# A nanobody against an elongation factor P domain protein

The target is an elongation factor P C-terminal domain-containing protein from Candidatus Liptonbacteria: MDNRQSMGVIANNIKKGDCVIFDGEPYEVLDKEHVAMQQRRAVVKMKIRQLKSGKVMDKSILALNEVETPEDLEKGTAVFVYSKGQEYWFHEAGKPQNRFVLKEEFIGTQGKFLKSQMEVNTLSFDGKIIKINLPVKYEYKIVEAPPAVKGATAAGGGKPAKIETGAMVSVPMFVEAGDVIIVNTEKGEYVSKA

The starting binder is a nanobody (VHH): QVQLVESGGGLVQAGDSLRLSCAASGRTSSIYAVAWFRQAPGKEREFVAAILWSSRSTYYADSVRGRFTISKDNAKNTVNLRMNSLKSEDTAIYYCAAGVSTLLGNLNNEKGYDYWGQGTQVTVSS

The two are predicted to dock like this:
Amino acid sequence: MDNRQSMGVIANNIKKGDCVIFDGEPYEVLDKEHVAMQQRRAVVKMKIRQLKSGKVMDKSILALNEVETPEDLEKGTAVFVYSKGQEYWFHEAGKPQNRFVLKEEFIGTQGKFLKSQMEVNTLSFDGKIIKINLPVKYEYKIVEAPPAVKGATAAGGGKPAKIETGAMVSVPMFVEAGDVIIVNTEKGEYVSKA
Amino acid sequence: QVQLVESGGGLVQAGDSLRLSCAASGRTSSIYAVAWFRQAPGKEREFVAAILWSSRSTYYADSVRGRFTISKDNAKNTVNLRMNSLKSEDTAIYYCAAGVSTLLGNLNNEKGYDYWGQGTQVTVSS
């Protein structure tokens, strides 16, 4: 690792969703505003969340000053094993003994789309998982749905169906229990029959 | 800040049982997980078992699964490791460790643990 001595990123180039380092700690940028003032140097105001604690704070930096960004973020892959209560258990891909747990509050609403053996992408800093990403599209079996309506089209509106993970997804009227559908896991929306 | 103190180590014969205790004090409400690690002479420190502080969910290294039991005594803020059917290979210094981040990575990775005890020696003779 001989090339990690880099200048940071100019504050004005930081984007919402980026990860930045302050005092050796990673933060997620939740919001950013460029503020130009009367012949003075422009300022970037950022709302940031400390990844370790979840605390939100405001930070102001001159727009042309550099902000340290993580160069040693580790990208990885993990496999979802199961959930119990508010705990979601994963293991590192290819290494079943490397288990970790994420809380429901970290996972958010996408937790209802985690399916046993699903691979997710991970982002780590200093051995801690700071982000996971589910596959954008994934297959799910319908376990409960109102009866199909013959001749129904997508234009006939949707009905609530329960997928195998317990989430409710609005599906076309022609979908029935036992069908396999593709869901957009980011939006929680039906895409198609598989 | 969390302080951890191990106790219960000693000399035992193969096949015996032993109970280690890890007493937590300080900001114990901040603890997310507690684990036991051990280090035998001339070897790297290795994971033994972990317990999540609130839920008491457990996870074990394969080498001790079925023989060791990790548990938490809520009234005393104490994590115990009951070690049954001890083998000479279990001889090591046992360390208790606590992680306070809900972003704690792999439970078997010592980097995820922020506070460490001084260790207690377990010696299993044949």
């Amino acid at each position: 690792m001989d090339n990690r001595q880099s200048m940071g990123v100019i504050a004005n180039n930081i984007k919402k969703g980026d990860c930045v380092i302050f005092d050796g700690e990673p933060y997620e940028v939740l919001d950013k505003e460029h503020v130009a003032m009367q012949q003075r140097r422009a300022v970037v105001k950022m709302k940031i969340r400390q990844l370790k604690s979840g605390k939100v704070m405001d930070k102001s930096i001159l727009a042309l000053n550099e902000v340290e960004t993580p160069e040693d973020l580790e990208k990885g892959t993990a496999v979802f094993v199961y959930s119990k209560g508010q705990e979601y258990w994963f293991h590192e891909a290819g290494k079943p003994q490397n288990r970790f747990v994420l809380k429901e509050e970290f996972i958010g609403t996408q937790g209802k789309f985690l399916k046993s053996q699903m691979e997710v992408n991970t982002l780590s800093f200093d051995g801690k998982i700071i982000k996971i990403n589910l596959p954008v599209k994934y297959e799910y079996k319908i376990v409960e749905a109102p009866p199909a309506v013959k001749g129904a089209t997508a234009a006939g509106g949707g009905k609530p169906a329960k997928i195998e993970t317990g989430a409710m997804v609005s599906v076309p009227m022609f979908v029935e229990a036992g069908d396999v559908i593709i869901v957009n896991t980011e939006k929680g929306e039906y895409v198609s029959k598989a | 800040q969390v302080q951890l103190v191990e106790s219960g180590g000693g000399l035992v014969q193969a096949g015996d049982s032993l109970r280690l205790s890890c007493a937590a004090s300080g900001r114990t409400s901040s603890i997310y997980a507690v684990a036991w690690f051990r280090q035998a002479p001339g070897k790297e420190r290795e994971f033994v078992a972990a317990i999540l502080w609130s839920s008491r969910s457990t996870y074990y290294a394969d080498s001790v699964r079925g023989r060791f039991t990790i548990s938490k005594d809520n009234a005393k803020n104490t994590v115990n490791l009951r070690m049954n059917s001890l083998k000479s290979e279990d001889t090591a210094i046992y360390y208790c460790a606590a992680g306070v981040s809900t972003l704690l990575g792999n439970l078997n990775n010592e980097k995820g643990y922020d506070y460490w005890g001084q260790g207690t020696q377990v010696t299993v003779s044949s």

Numbering is sequential along each chain, not by an antibody scheme. All structures and binding outcomes here come from computation, not experiment.

The site combines strands and loops. At the start, the binder's CDR2 meets target Glu87 and Trp89, while its CDR3 reaches target residues 97–99, Lys128 and Ile129. Each candidate is made from, and compared with, the best design to that point, called the working design.

## G105D

Consider G105D, which is predicted to hurt binding badly. The binder's Gly105, in CDR3, lies lightly against target Arg99, Phe100 and residues 127–129. With aspartate, no reliable model of the complex emerges. The loop may lack room for a charged side chain here, or need glycine's flexibility. The starting design stands.

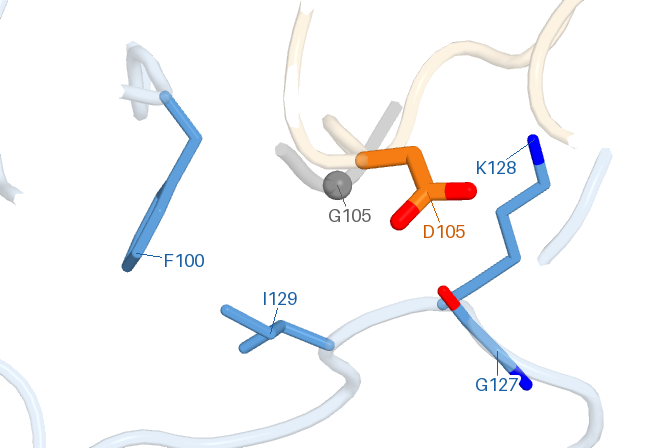
G105D near target Phe100, Gly127, Lys128 and Ile129, with the old side chain gray, the new one orange and target residues blue. Each close-up shows one of several predicted models, with close polar atoms joined by dashes; the text follows the consensus of the predictions, so the two can differ.

## T102P + N106I + G112I

Introducing T102P + N106I + G112I in CDR3 is expected to raise binding. The binder's Pro102 rests against target Lys52. Its Ile106 trades a hydrogen bond to target Glu92 for contact with Phe100, a suitable partner for a hydrocarbon side chain. Two other hydrogen bonds go, from binder positions 112 and 103 to target Lys128 and Ile129. Added packing may outweigh these losses, though no mutation is isolated. This becomes the working design.

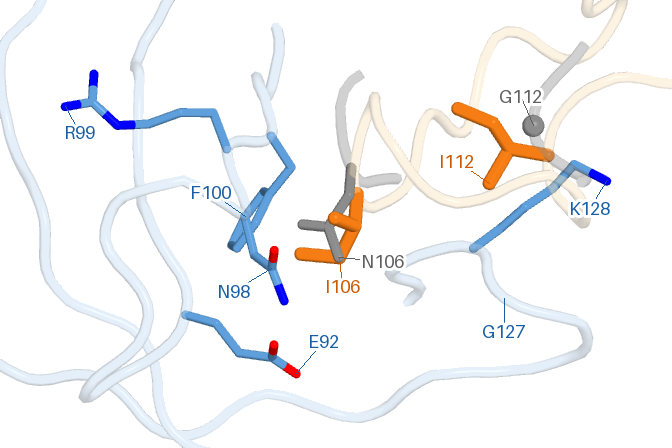
N106I and G112I beside target Glu92, Asn98, Phe100, Gly127 and Lys128.

## Y59S + L103G + N108R

After Y59S + L103G + N108R, the binder is predicted to bind far more loosely. In CDR2, serine loses Tyr59's contacts with target Trp89, Gln97 and Arg99. In CDR3, glycine gives up Leu103's packing against target Leu51, Lys52 and Phe106, while Arg108 keeps a hydrogen bond to target Gln97 but loses Asn98. Stripping two large side chains plausibly costs much of the fit. The candidate is discarded.

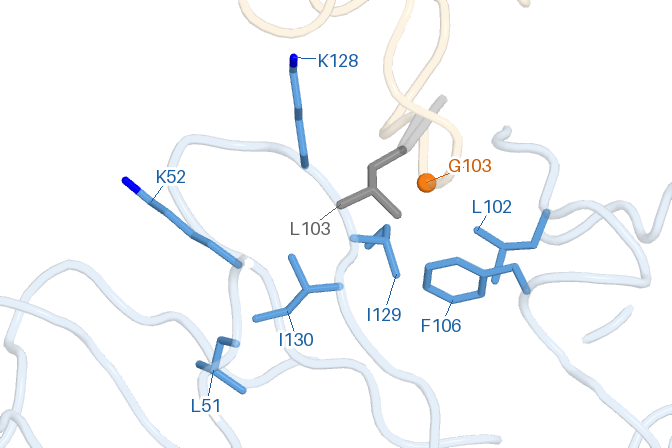
L103G amid target Leu51, Lys52, Phe106 and Ile130.

## L104A

The predicted verdict on L104A is a gain. The binder's Leu104, in CDR3, only grazes the target, whereas Ala104 forms a main-chain hydrogen bond with target Ile129. The smaller side chain probably lets the backbones approach, compensating for packing lost by the binder's Ser101 and Leu103. The working design takes this mutation.

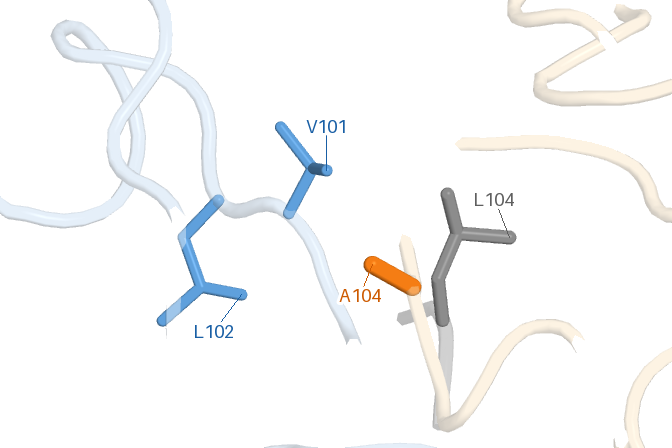
L104A next to target Val101 and Leu102.

## S55L + S57N + D114Y

Consider S55L + S57N + D114Y, which is expected to weaken binding severely. The binder's two CDR2 serines donate hydrogen bonds to target Glu87, and its Asp114, in CDR3, pairs with target Lys128. The candidate yields no dependable bound structure, perhaps because polar anchors in both loops change at once. It is dropped.

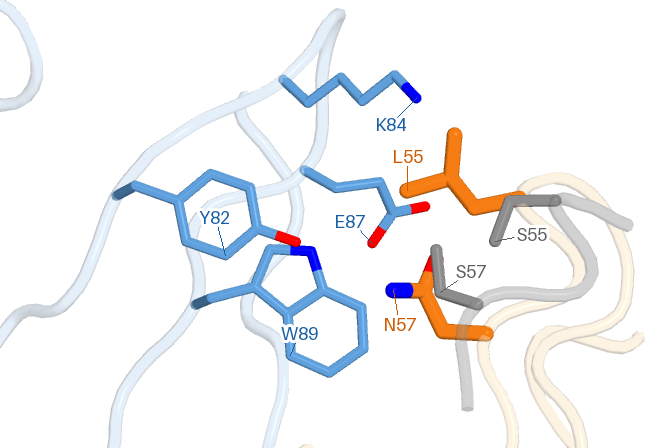
S55L and S57N near target Lys84, Glu87 and Trp89.

## A33V + G99D + L103V

Introducing A33V + G99D + L103V is predicted to strengthen binding. The binder's Asp99, in CDR3, takes over the salt bridge to target Lys128 from Asp114. Its Val103 leaves target Ile130 but adds a backbone hydrogen bond to Lys128, and its Ile106 forms a main-chain bond with target Gly127. Position 33 in CDR1 makes no lasting contact either way. CDR3 seems better seated around the lysine, and all three mutations are carried forward.

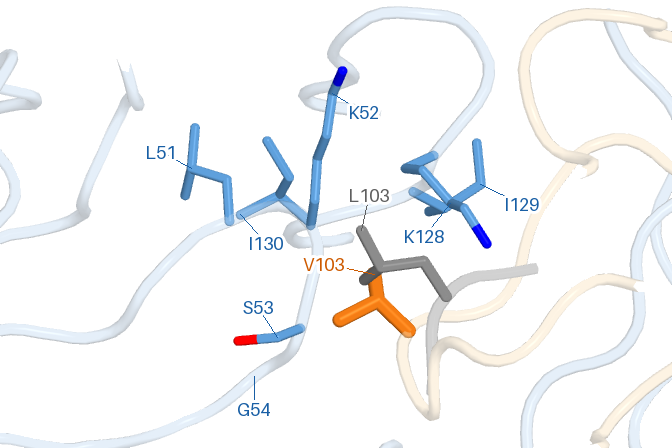
L103V among target Leu51, Lys52, Lys128 and Ile130.

## T58L

After T58L, the binder is expected to bind about as before. Threonine and leucine at this CDR2 position both just brush target Trp89, so the added hydrocarbon apparently finds nothing to cover. The working design keeps threonine.

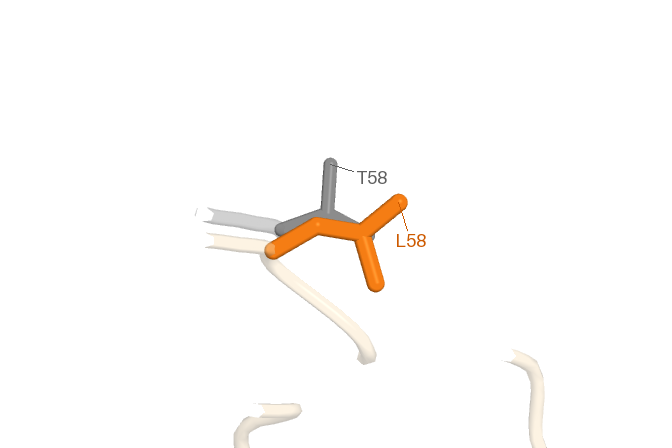
T58L, with no target residue close enough to be drawn.

## S101F + P102A + G105S

For S101F + P102A + G105S in CDR3, the computed verdict is a large loss. The binder's Phe101 lies against target Lys52 and Lys128, and Ala102 takes over Ser101's hydrogen bond to the Lys52 backbone. Ser105 makes only glancing contact. However, the binder's Val103 and Ile106 lose their bonds to target Lys128 and Gly127. Added bulk or altered backbone preferences may displace the loop. None is kept.

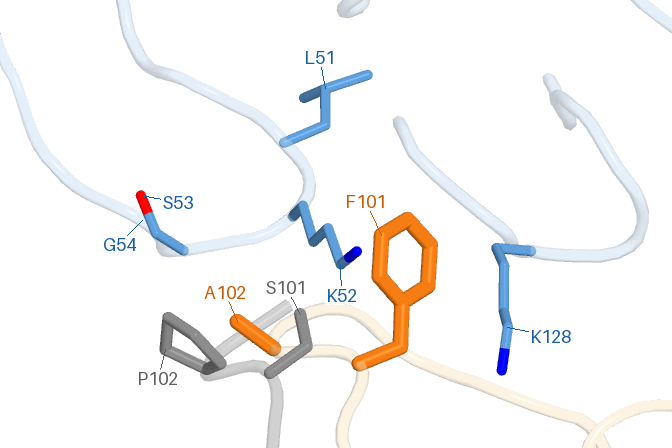
S101F and P102A beside target Lys52, Ser53 and Lys128.

## Y59W

Consider Y59W, which leaves predicted binding about the same. Like tyrosine, the binder's Trp59 covers target Trp89 and Arg99, and it adds packing and a backbone hydrogen bond at target Gln97. The contacts do not explain why this brings no gain. Tyrosine stays.

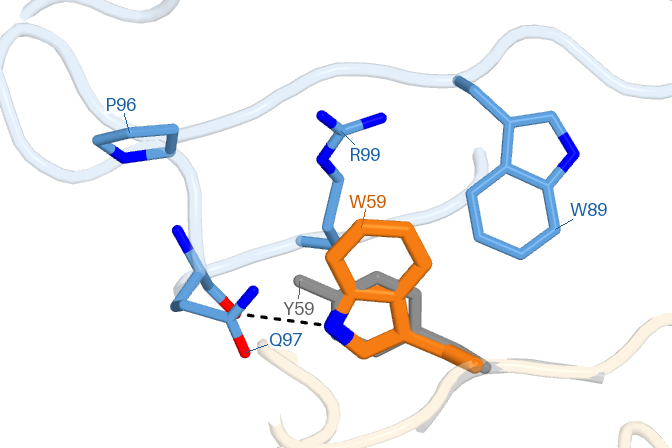
Y59W alongside target Trp89, Gln97 and Arg99.

## S57A + S101N + L107D

Introducing S57A + S101N + L107D lowers predicted binding sharply, and the complex cannot be modelled with confidence. Alanine removes a binder hydroxyl that bonds to target Glu87, and asparagine replaces the serine bonded to target Lys52. Aspartate puts a charge where the binder's Leu107, in CDR3, covers target Trp89, probably a poor exchange, though not tested alone. The candidate is set aside.

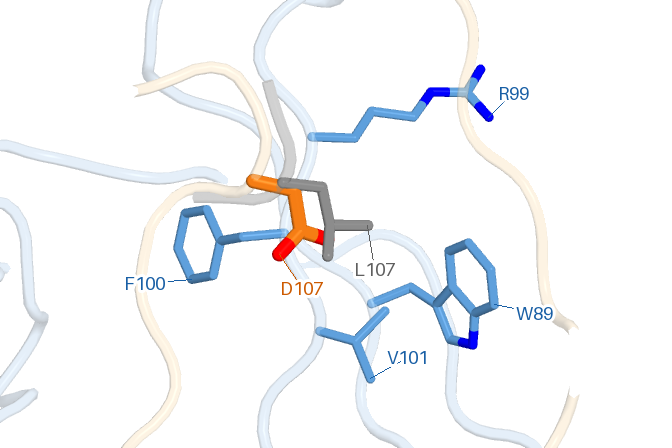
L107D facing target Trp89, Arg99 and Val101.

## S55W + T58S + Y59G

After S55W + T58S + Y59G in CDR2, the binder is predicted to bind more loosely. Its Trp55 leans against target Glu87 without serine's hydrogen bond, its Gly59 abandons target Trp89 and Arg99, and position 58 remains peripheral. Extra packing by the binder's Val103 apparently cannot repay those losses. The working design is unchanged.

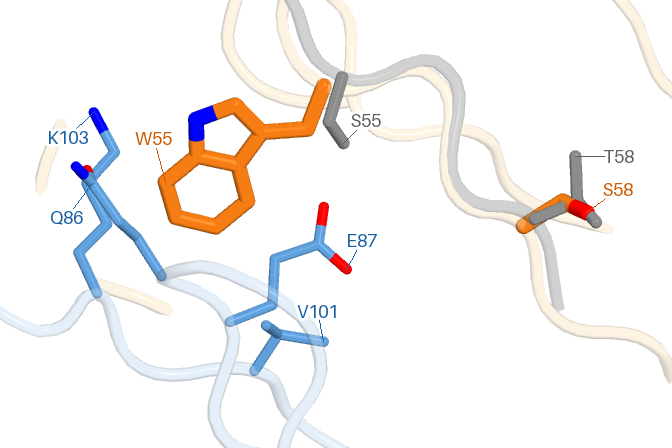
S55W and T58S, with target Gln86, Glu87, Val101 and Lys103.

## P102T + V103G + L107F

The predicted verdict on P102T + V103G + L107F in CDR3 is a heavy loss. The binder's Phe107 keeps leucine's contacts and reaches target Val101, and its Thr102 bonds to the backbone of target Lys52. But Gly103 loses valine's hold on target Lys128, and the binder's Ile106 and Ile112 let go of target Gly127. This loosening may outweigh the ring's extra reach. These mutations are left behind.

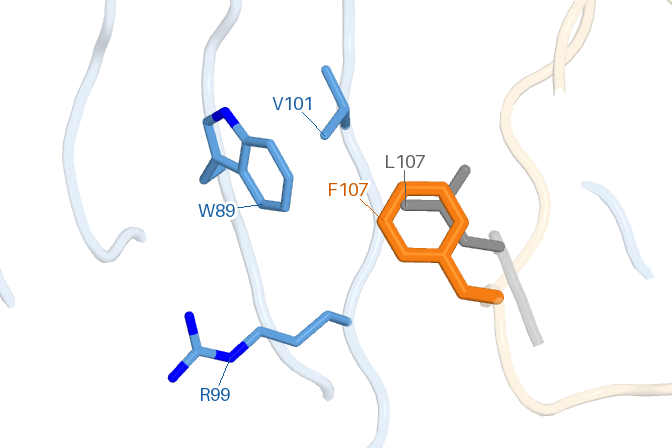
L107F against target Trp89, Arg99 and Val101.

## S55G + S101D + N108Q

Consider S55G + S101D + N108Q, which is expected to hurt binding. The binder's Gly55 has no hydroxyl for target Glu87, and its Gln108 swaps a hydrogen bond to target Asn98 for one to the Arg99 backbone. Its Asp101 adds a salt bridge to target Lys128, yet the backbone bonds from binder Val103 and Ile106 disappear. Another charge pair seems insufficient compensation, and the candidate is not retained.

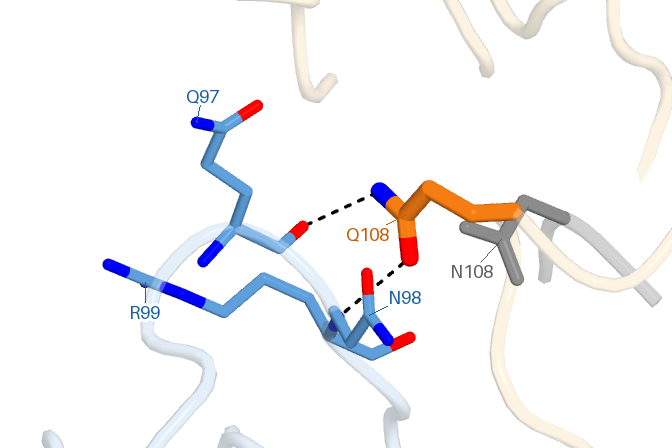
N108Q beside target Gln97, Asn98 and Arg99.

## D99N

Introducing D99N is predicted to reduce binding greatly. Asparagine is nearly aspartate's size but neutral, and the binder's salt bridge to target Lys128 fades to a faint contact. The backbone bonds from binder Val103 and Ile106 also vanish. This single change suggests that the charge helps seat the surrounding loop. Asp99 stays.

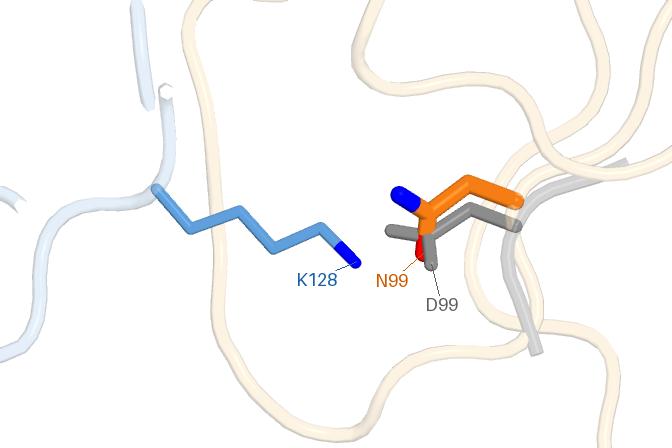
D99N opposite target Lys128.

## L52F + T58I + Y59L

After L52F + T58I + Y59L in CDR2, the binder is expected to bind much as before. Its Leu59 keeps target Arg99 but loses Trp89, which its Phe52 now reaches while still contacting target Val101. Ile58 remains marginal. One ring may stand in for the other. The working design is retained.

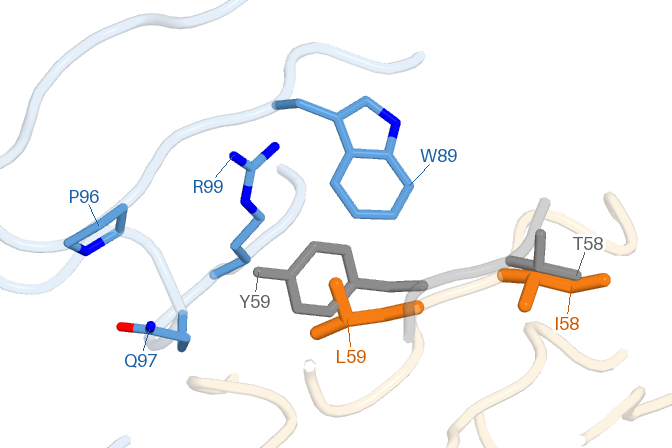
Y59L and T58I, with target Trp89, Gln97 and Arg99.

## A104I

For A104I, the computed verdict is a loss. The binder's Ile104 skims target residues 101–103 and forfeits the main-chain bond with target Ile129. As with leucine, a bulky side chain seems to hold the backbones apart. Alanine stays.

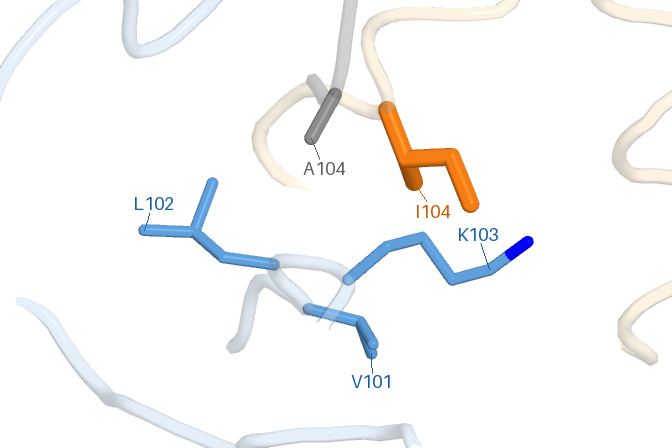
A104I near target Val101, Leu102 and Lys103.

## What the target wants

The best design carries A33V + G99D + T102P + L103V + L104A + N106I + G112I. It has a confidently modelled interface and is predicted to bind far better than the start: QVQLVESGGGLVQAGDSLRLSCAASGRTSSIYVVAWFRQAPGKEREFVAAILWSSRSTYYADSVRGRFTISKDNAKNTVNLRMNSLKSEDTAIYYCAADVSPVAGILNNEKIYDYWGQGTQVTVSS

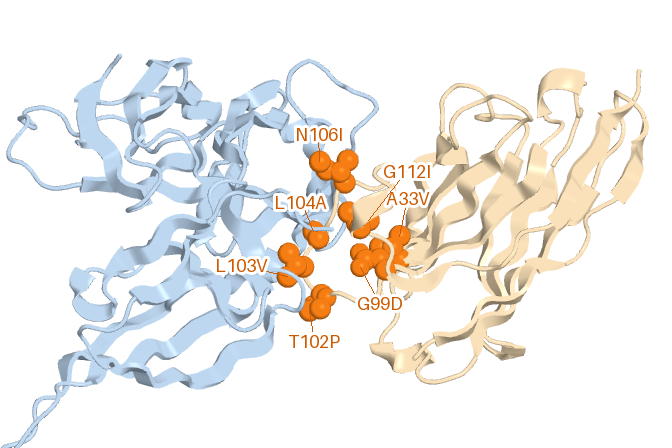
The whole final complex, with the target pale blue, the binder pale orange and side chains that differ from the start as orange spheres.

The predictions favor a CDR3 that lies close along the target's backbone, with binder residues 104, 106 and 107 forming main-chain bonds to target Ile129, Gly127 and Arg99. Single mutations give the firmest guidance for the binder: a negative charge at 99 for target Lys128, a small side chain at 104, and glycine rather than aspartate at 105.

Evidence elsewhere comes mostly from combined changes. It favors nonpolar residues at binder positions 103, 106 and 107, against target Lys128, Phe100 and Trp89, with Pro102 and Ile112 flanking them. The binder's Ser101, Asn108 and Lys111 supply polar links to target Lys52, Asn98 and Asp126. In CDR2, the predictions favor serines at 55 and 57 for target Glu87 and a sizeable side chain at 59 over target Arg99, while 58 is tolerant.

The changes to avoid in the binder are neutralizing 99, enlarging 104 and charging 105, and probably also stripping 59 or 103 or charging 107. New side-chain contacts do not rescue predicted binding in the candidates where CDR3 loses its backbone bond to target Gly127.